User: I have an antibody and a target, and I want to learn which mutations improve the binder.
Target, DUF3795 domain-containing protein: MKQLIACCGLDCESCDARIATVNNDNQLREETARKWSVLNNAPITSEMINCLGCRTEGVKTVYCSNMCEIRKCVLEKRFNTCGDCKELDNCQIVAPIFQHAPNAKENLRSLKTT
Starting antibody, heavy-chain then light-chain variable domain: VH: QVQLQQSGGGLVQPGGSMKIFCAASGFTISDYFMDWVRQSPEKGLEWVAEILPKSFSYETYYAESVKGRFTITRDDSKSRMSLQMNSLRAEDTGIYYCSGSKKYEDYWGQGTTVTVSS VL: DIQLTQTPLSLPVSLGDQASISCRSSQSLVRGNQPSSLHWYLQKPGQSPKLLIYKTSDRASGVPDRFSGSGSGTDFTLKISSVEAEDLGVYFCSQRKGPPTFGGGTKLEIK

A model of the two together, with the target as the first chain:
Amino acid sequence: MKQLIACCGLDCESCDARIATVNNDNQLREETARKWSVLNNAPITSEMINCLGCRTEGVKTVYCSNMCEIRKCVLEKRFNTCGDCKELDNCQIVAPIFQHAPNAKENLRSLKTT
Amino acid sequence: QVQLQQSGGGLVQPGGSMKIFCAASGFTISDYFMDWVRQSPEKGLEWVAEILPKSFSYETYYAESVKGRFTITRDDSKSRMSLQMNSLRAEDTGIYYCSGSKKYEDYWGQGTTVTVSS
Amino acid sequence: DIQLTQTPLSLPVSLGDQASISCRSSQSLVRGNQPSSLHWYLQKPGQSPKLLIYKTSDRASGVPDRFSGSGSGTDFTLKISSVEAEDLGVYFCSQRKGPPTFGGGTKLEIK
Repeated sequence: MKQLIACCGLDCESCDARIATVNNDNQLREETARKWSVLNNAPITSEMINCLGCRTEGVKTVYCSNMCEIRKCVLEKRFNTCGDCKELDNCQIVAPIFQHAPNAKENLRSLKTT
Repeated sequence: QVQLQQSGGGLVQPGGSMKIFCAASGFTISDYFMDWVRQSPEKGLEWVAEILPKSFSYETYYAESVKGRFTITRDDSKSRMSLQMNSLRAEDTGIYYCSGSKKYEDYWGQGTTVTVSS
Repeated sequence: DIQLTQTPLSLPVSLGDQASISCRSSQSLVRGNQPSSLHWYLQKPGQSPKLLIYKTSDRASGVPDRFSGSGSGTDFTLKISSVEAEDLGVYFCSQRKGPPTFGGGTKLEIK
């Protein structure tokens, strides 16, 4: 589903935060919060891990709503995703995502045709 | 020619309600981020509310000064946006502009005056 | 919220003069290596604001070359190299890094 592709190209269908929310899995929330705190060098708690998708209707993590620099940048520039940005290949903000999830860039390109 | 046409507005008493409208001609709003911005002598230009395009599931955002009182909505099939304003206060008085933007395309309506006075 | 402070509040000029308007942000508008989302609008009497400059330095469609923008971090400038009568009005800076805010305006007027 194209709306389950995040602003950065991550697949929200396979995202631990969304999976934990859909399944009400508090153990996965705790594990996800620990991982994301390290990755983002920010205090992310399990209570913040409630998300139905970056670009979908419904709840988003406090991090995604308030702290995610990628989503903020996309909304700031009035884009749908980083795929709309001319600086995609040279961007310091999104590059860590492509290192972490190599398919994210392809996902962004797949949204381009519609 | 691309144009945002506004309607509604006028005089209303404190505590009252009003709905103002913004309609696009010459383009459809489906891909556009839609905003309301108001202008008063006291506060200048002040962002009021935003409703995101369908690709962001029509999420809404409000300035703190209007949260709980104002509701922004859109109907993409009619290329129309509206702002329902409840529990109006004197400080809500001003000229209300709608705007539509996509990337760096930026369109503004002509403004409509809302006056909240007893 | 990010506050924007414009100077001067009023800028009297003669036609043909160079004009310079400053906008200072209460917080850095830096986001990675991206151009800052600092925009400039012109509002002519009786009209709505019209976009002149976006992302600090990019001219909107139809905006003449005499308009230029520059700056970084917290300090931004709009310059008009040779003022024409159609340039008179009130100039606003605006930012979208946080919830949108606008500067207080600079009125460009004839001496």
Where does the antibody sit?

Advisor: Mostly on the target's helix from Glu69 to Lys77, the adjoining Arg78, Phe79 and Asn80, and a loop around Arg55. The site mixes charges of both signs with greasy patches at Leu75 and Phe79. Antibody numbering here simply runs along each chain. Structures and effects alike come from a prediction model's view of the interface; no experiment has confirmed any of them.

User: True or false: compared with the reference, leucine in place of light-chain Arg31 plus tyrosine in place of light-chain Asn33 changes binding very little. Arg31 forms salt bridges with the target's Glu69 and Glu76, and Asn33 packs against its Gln92.

Advisor: False; predicted binding deteriorates sharply, so the starting antibody remains the reference. The model finds no pose it trusts, which leaves no new contacts to read and no way to say which mutation does the harm.

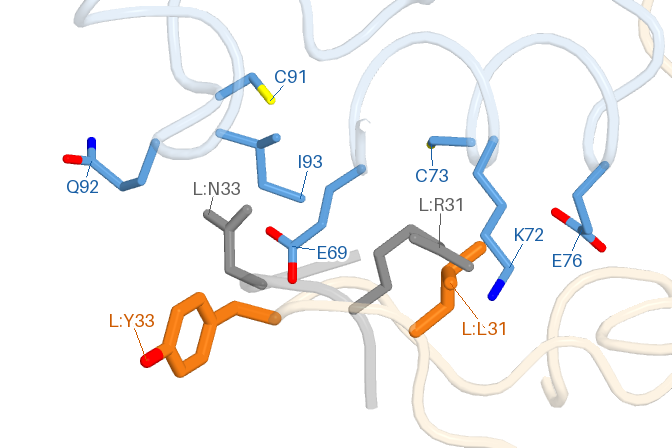
Leucine in place of light-chain Arg31 and tyrosine in place of light-chain Asn33, old side chains gray and new ones orange, near the target's Glu69, Glu76 and Gln92 in blue. Throughout, dashed lines are the polar contacts of just the one model drawn; the discussion ignores those that don't recur across predictions.

User: I'm planning to introduce aspartate in place of heavy-chain Phe33 and asparagine in place of heavy-chain Ser57. Phe33 packs on the target's Leu75, Arg78 and Phe79; Ser57 hydrogen-bonds with Gln3 and with the backbone of Arg55 and Glu57. What happens to binding?

Advisor: Binding is predicted to drop by a large margin, and the reference stays. Again there is no reliable pose. One possible factor is that small, charged aspartate can't replace the aromatic packing of Phe33, but the design doesn't separate the two mutations.

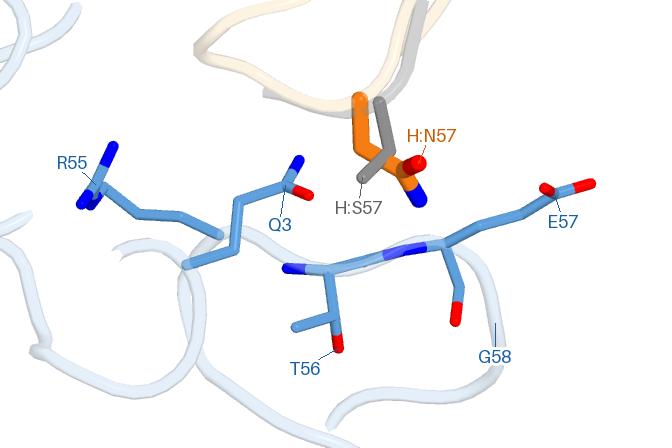
Asparagine in place of heavy-chain Ser57, laid onto the earlier design's pose, near the target's Gln3, Arg55, Thr56 and Glu57.

User: Should aspartate in place of heavy-chain Ser55 and tryptophan in place of heavy-chain Phe56 go into the affinity-maturation round? Ser55 hydrogen-bonds with the target's Asn80 and, through its backbone, with Arg55. Phe56 packs on Cys7, Arg55, Leu75 and Asn80.

Advisor: Yes; the pair is predicted to improve binding, and this design becomes the reference. Asp55 keeps both hydrogen bonds and adds a salt bridge with the target's Lys2. Trp56 extends its packing to Arg71 and Val74 and hydrogen-bonds with Asn80 and the backbone of Phe79. The larger aromatic surface and the new charge pair probably both help, though their shares are unknown.

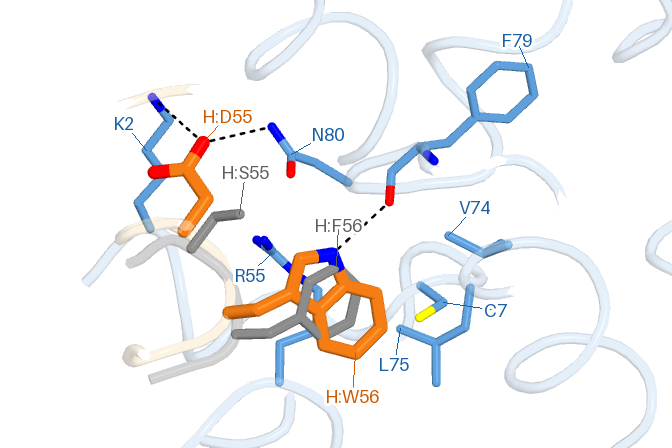
Aspartate in place of heavy-chain Ser55 and tryptophan in place of heavy-chain Phe56, near the target's Lys2, Arg55, Val74, Leu75 and Asn80.

User: Could histidine in place of heavy-chain Lys103, with isoleucine in place of light-chain Arg31, give the binder a tighter hold? Lys103 pairs backbone to backbone with the target's Arg78 and packs on Phe79 and Asp84. Arg31 still has its salt bridges with Glu69 and Glu76.

Advisor: Yes, a tighter hold is predicted, and both mutations are carried forward. His103 now pairs through its backbone with Lys77 as well as Arg78. Ile31 gives up the salt bridges but still packs on Lys72, Cys73 and Glu76. Perhaps it helps to have less positive charge beside Lys77 and Arg78, but the two effects can't be separated.

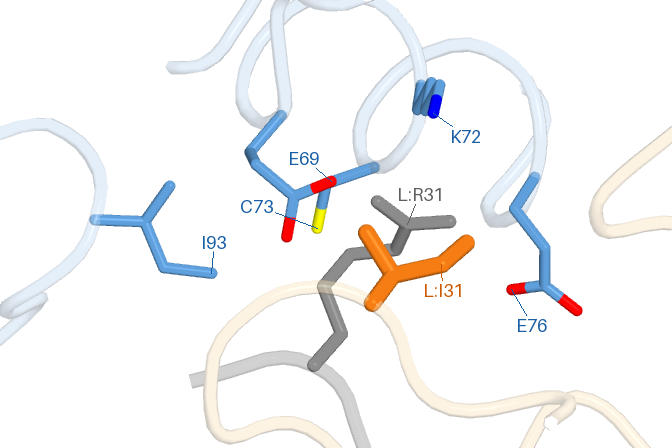
Isoleucine in place of light-chain Arg31, near the target's Glu69, Lys72, Cys73 and Glu76.

User: True or false: compared with the reference, tyrosine in place of light-chain Ile31 plus threonine in place of light-chain His39 changes binding very little. Ile31 packs on the target's Lys72, Cys73 and Glu76, and His39 hydrogen-bonds with Glu76.

Advisor: False; binding is predicted to worsen, and the reference holds. Tyr31 packs on the same three residues, but Thr39 has no steady contact, and heavy-chain Tyr104 also loses its hydrogen bond with Glu76. Weaker polar contact with Glu76 is a likely reason.

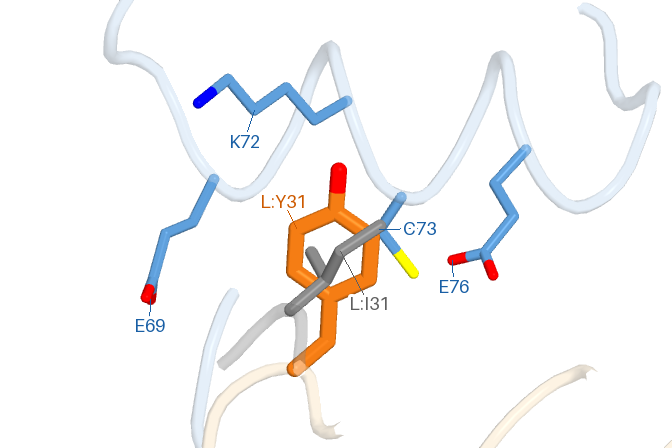
Tyrosine in place of light-chain Ile31, near the target's Glu69, Lys72, Cys73 and Glu76.

User: I'm planning to introduce phenylalanine in place of heavy-chain Trp56 and aspartate in place of light-chain Gln34. Trp56 has the broad packing described above; Gln34 packs on the target's Cys73 and hydrogen-bonds with Lys77 and Glu87. What happens to binding?

Advisor: A steep loss is predicted, so neither mutation is kept. Phe56 no longer reaches Arg71 or Val74 and lacks the hydrogen bond with the backbone of Phe79. Asp34 does form a salt bridge with Lys77. The smaller ring's reduced coverage may outweigh that gain.

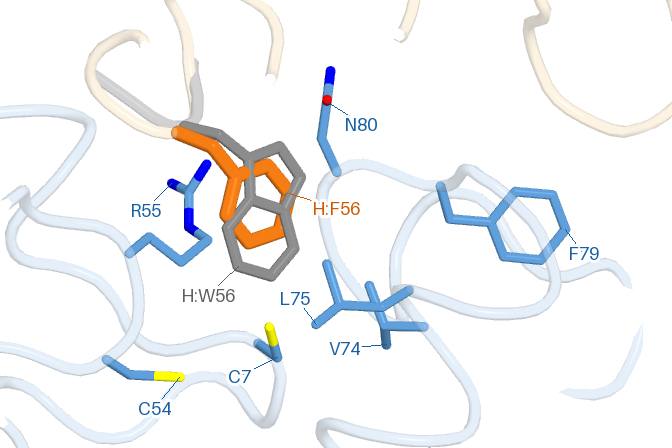
Phenylalanine in place of heavy-chain Trp56, near the target's Cys7, Arg55, Val74, Leu75 and Phe79.

User: Should phenylalanine in place of light-chain Ile31 and arginine in place of light-chain Lys97 go into the affinity-maturation round? Ile31 has the packing already described, while Lys97 makes only slight contact with the target's Glu76.

Advisor: No; the pair is predicted to weaken binding, and the reference is unchanged. Phe31 packs on Glu69 and Cys73 but leaves Lys72 and Glu76. Arg97 gains a salt bridge with Glu76, though it also sits near the like-charged Lys72. Phenylalanine's different size and shape may suit this spot less well, but that remains a guess.

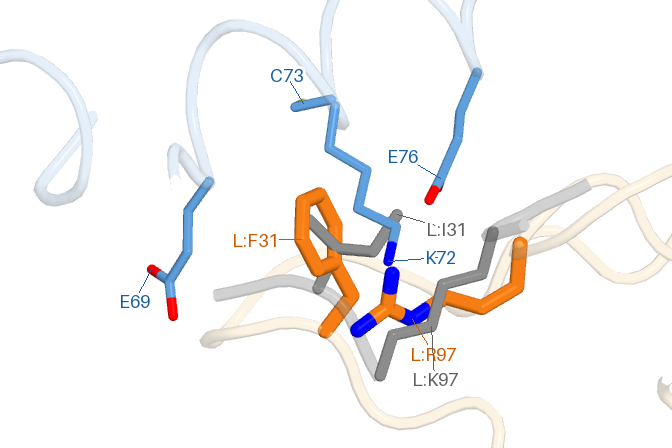
Phenylalanine in place of light-chain Ile31 and arginine in place of light-chain Lys97, near the target's Glu69, Lys72, Cys73 and Glu76.

User: Could serine in place of heavy-chain Asp55, with phenylalanine in place of heavy-chain Trp56, give a tighter hold? That restores the starting residues. Asp55 hydrogen-bonds with the target's Asn80 and, through its backbone, with Arg55; Trp56 packs widely around Leu75.

Advisor: No, a much looser hold is predicted, and the reference keeps Asp55 and Trp56. Ser55 retains those hydrogen bonds, while Phe56 again loses Arg71, Val74 and the Phe79 backbone. The shrunken aromatic surface is the likelier cause, although both positions change.

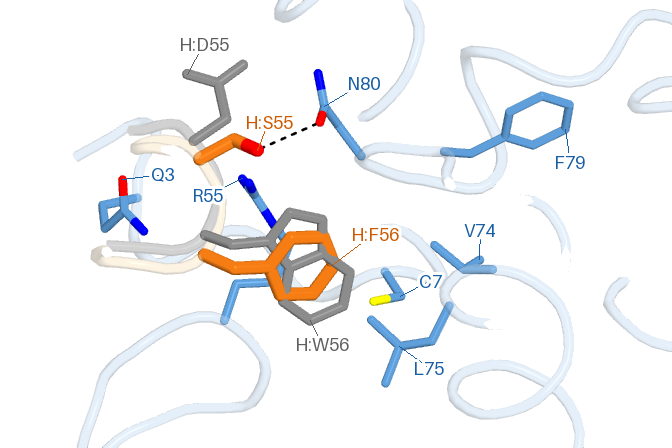
Serine in place of heavy-chain Asp55 and phenylalanine in place of heavy-chain Trp56, near the target's Gln3, Arg55, Val74, Leu75 and Asn80.

User: True or false: compared with the reference, glutamine in place of heavy-chain Lys102 plus glutamine in place of light-chain Lys55 changes binding very little. Lys102 just grazes the target's Arg78; Lys55 forms a salt bridge with Glu76.

Advisor: False; binding is predicted to deteriorate, and the reference stands. Gln102 still only grazes Arg78, while Gln55 has just a faint contact with Lys77. Uncharged glutamine can't form the salt bridge with Glu76, which probably contributes.

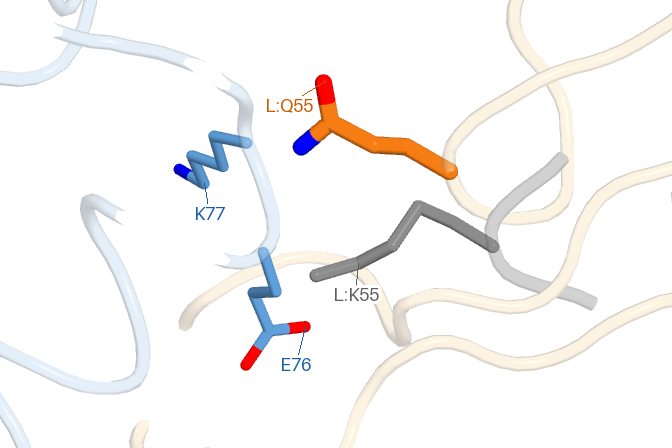
Glutamine in place of light-chain Lys55, near the target's Glu76 and Lys77.

User: I'm planning to introduce aspartate in place of heavy-chain Leu52 and threonine in place of heavy-chain Ser101. Leu52 lightly touches the target's Leu75, and Ser101 hydrogen-bonds with Arg78. What happens to binding?

Advisor: Binding is predicted to fall heavily; both mutations are dropped. Asp52 has no steady contact, and Thr101 packs on Arg78 without the hydrogen bond. Nearby, heavy-chain Asp35 loses its salt bridge with Arg78, and Glu59 loses its own with Arg71. A charged side chain near greasy Leu75 is a plausible problem, but the design can't isolate it.

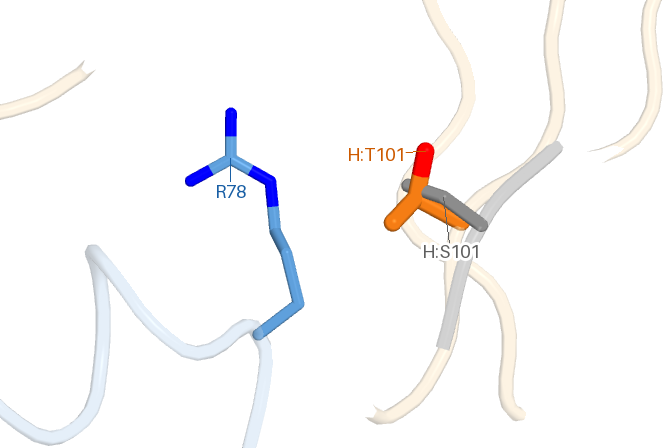
Threonine in place of heavy-chain Ser101, near the target's Arg78.

User: Should lysine in place of light-chain Gly32 and tyrosine in place of light-chain Arg96 go into the affinity-maturation round? Gly32 makes a backbone hydrogen bond to the target's Glu69. Arg96 forms a salt bridge with Glu76 and packs on Glu76 and Arg78.

Advisor: No; the pair is predicted to undermine binding badly, and the reference remains. Lys32 merely grazes Glu69 and Ile93, and Tyr96 packs only on Arg78. Tyrosine lacks the positive charge that pairs with Glu76, a likely part of the loss.

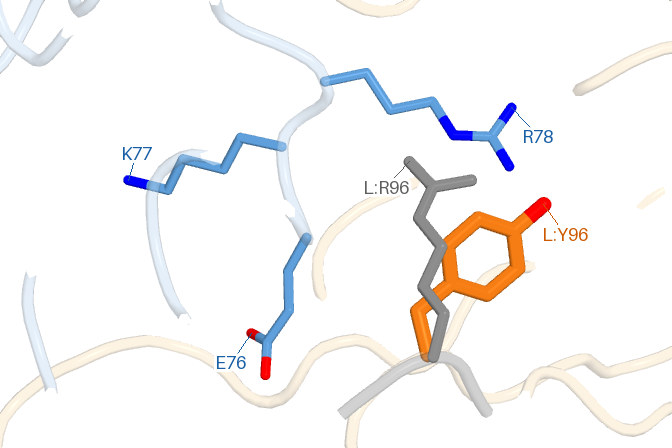
Tyrosine in place of light-chain Arg96, near the target's Glu76, Lys77 and Arg78.

User: Could glutamate in place of heavy-chain Asp55, with leucine in place of light-chain Asn33, give a tighter hold? Asp55 has the contacts with Arg55 and Asn80 already described; Asn33 hydrogen-bonds with the target's Gln92.

Advisor: No, the predicted hold is much looser, and the reference keeps its residues. Yet Glu55 retains Asp55's contacts and adds salt bridges with Lys2 and Arg55, while Leu33 swaps the hydrogen bond for packing on Ile93. These contacts don't explain so large a loss.

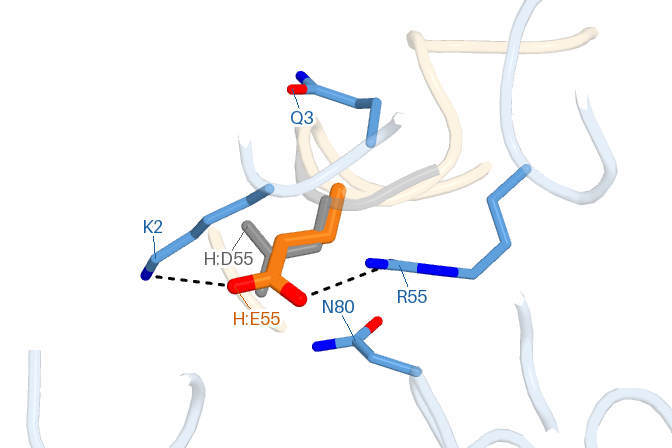
Glutamate in place of heavy-chain Asp55, near the target's Lys2, Gln3, Arg55 and Asn80.

User: True or false: compared with the reference, tyrosine in place of both heavy-chain Phe33 and heavy-chain Asp35 changes binding very little. Phe33 packs on the target's Arg78 and Phe79; Asp35 forms a salt bridge with Arg78.

Advisor: False; a large deterioration is predicted, and the reference is retained. Tyr33 packs on Leu75 and Arg78 and hydrogen-bonds with the backbone of Phe79, but Tyr35 has no steady contact. Losing the negative charge that pairs with Arg78 is a reasonable suspect.

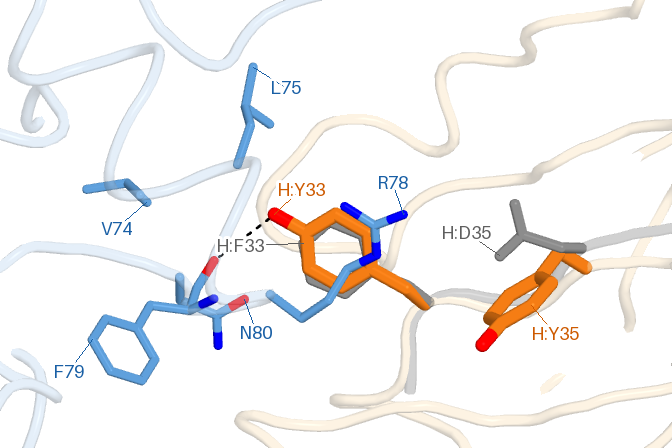
Tyrosine in place of heavy-chain Phe33 and heavy-chain Asp35, near the target's Leu75, Arg78, Phe79 and Asn80.

User: I'm planning to introduce asparagine in place of heavy-chain His103 and threonine in place of light-chain Ser37. His103 pairs by backbone with the target's Lys77 and Arg78 and packs on Lys77 and Phe79; Ser37 hydrogen-bonds with Glu76. What happens to binding?

Advisor: Binding is predicted to decrease greatly, so His103 and Ser37 stay. Asn103 keeps only the packing on Phe79, and Thr37 packs on Glu76 without its hydrogen bond. The lost backbone pairing may matter most, though both positions lose contacts.

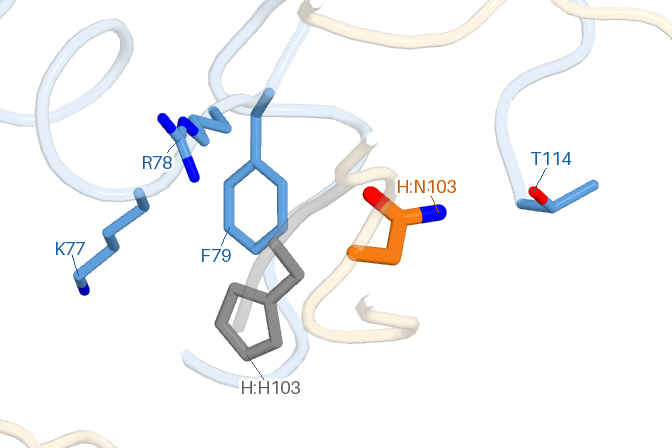
Asparagine in place of heavy-chain His103, near the target's Lys77, Arg78 and Phe79.

User: Should aspartate in place of light-chain Gln34 and arginine in place of light-chain Lys97 go into the affinity-maturation round? Each has appeared before with a different partner. Gln34 hydrogen-bonds with the target's Lys77 and Glu87; Lys97 barely meets Glu76.

Advisor: Yes; together they are predicted to boost binding, and this design becomes the reference. Asp34 forms a salt bridge with Lys77, and Arg97 forms one with Glu69, despite lying near Lys72. Two well-matched charge pairs probably outweigh some lost packing on Lys77, but credit can't be divided between them.

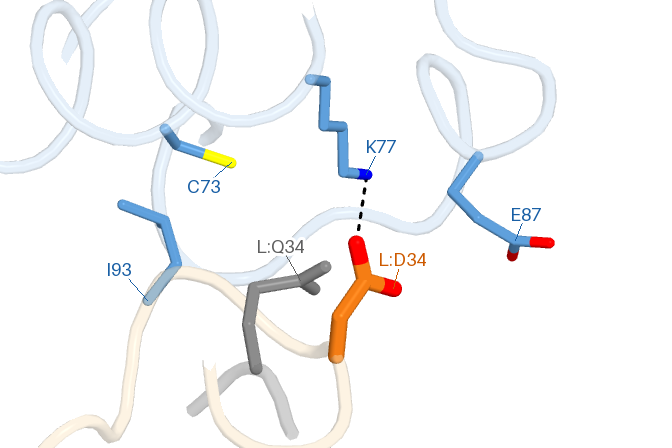
Aspartate in place of light-chain Gln34, near the target's Cys73, Lys77, Glu87 and Ile93.

User: Which design stands best overall?

Advisor: This last one, predicted to bind far better than the starting antibody. It carries heavy-chain Asp55, Trp56 and His103, and light-chain Ile31, Asp34 and Arg97.
Final design, heavy-chain then light-chain variable domain: VH: QVQLQQSGGGLVQPGGSMKIFCAASGFTISDYFMDWVRQSPEKGLEWVAEILPKDWSYETYYAESVKGRFTITRDDSKSRMSLQMNSLRAEDTGIYYCSGSKHYEDYWGQGTTVTVSS VL: DIQLTQTPLSLPVSLGDQASISCRSSQSLVIGNDPSSLHWYLQKPGQSPKLLIYKTSDRASGVPDRFSGSGSGTDFTLKISSVEAEDLGVYFCSQRRGPPTFGGGTKLEIK

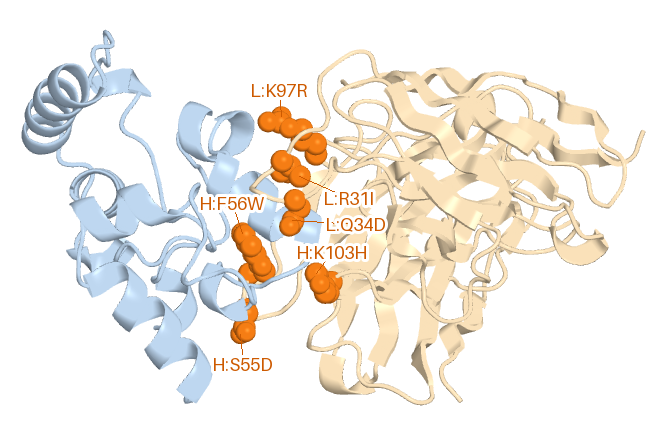
The whole final complex, target pale blue and antibody pale orange, with the side chains that differ from the start as orange spheres.

User: So what does this target want from a binder?

Advisor: The predictions favor a broad aromatic side chain at heavy-chain 56, where tryptophan covers the surface around Leu75; both designs that shrink it to phenylalanine lose heavily, each alongside another mutation. They also favor charges that answer the target's own: heavy-chain Asp35 for Arg78, light-chain Asp34 for Lys77, and light-chain Arg96 and Lys55 for Glu76, with Arg97 meeting Glu69.

Heavy-chain His103 seems to suit its place through backbone pairing with Lys77 and Arg78, and small Ser101 and Ser37 supply hydrogen bonds that threonine doesn't keep. Phe33 looks best left alone. At light-chain 31, isoleucine is the residue retained, while leucine, tyrosine and phenylalanine all appear in weaker designs. At heavy-chain 55, aspartate is favored, though glutamate's poor showing is unexplained and comes with a second mutation.

What to avoid is trimming the aromatic at 56, removing a charge that has a partner, or putting aspartate at heavy-chain 33 or 52, beside the greasy patch. Since every design changes two positions, these are leanings to test one mutation at a time.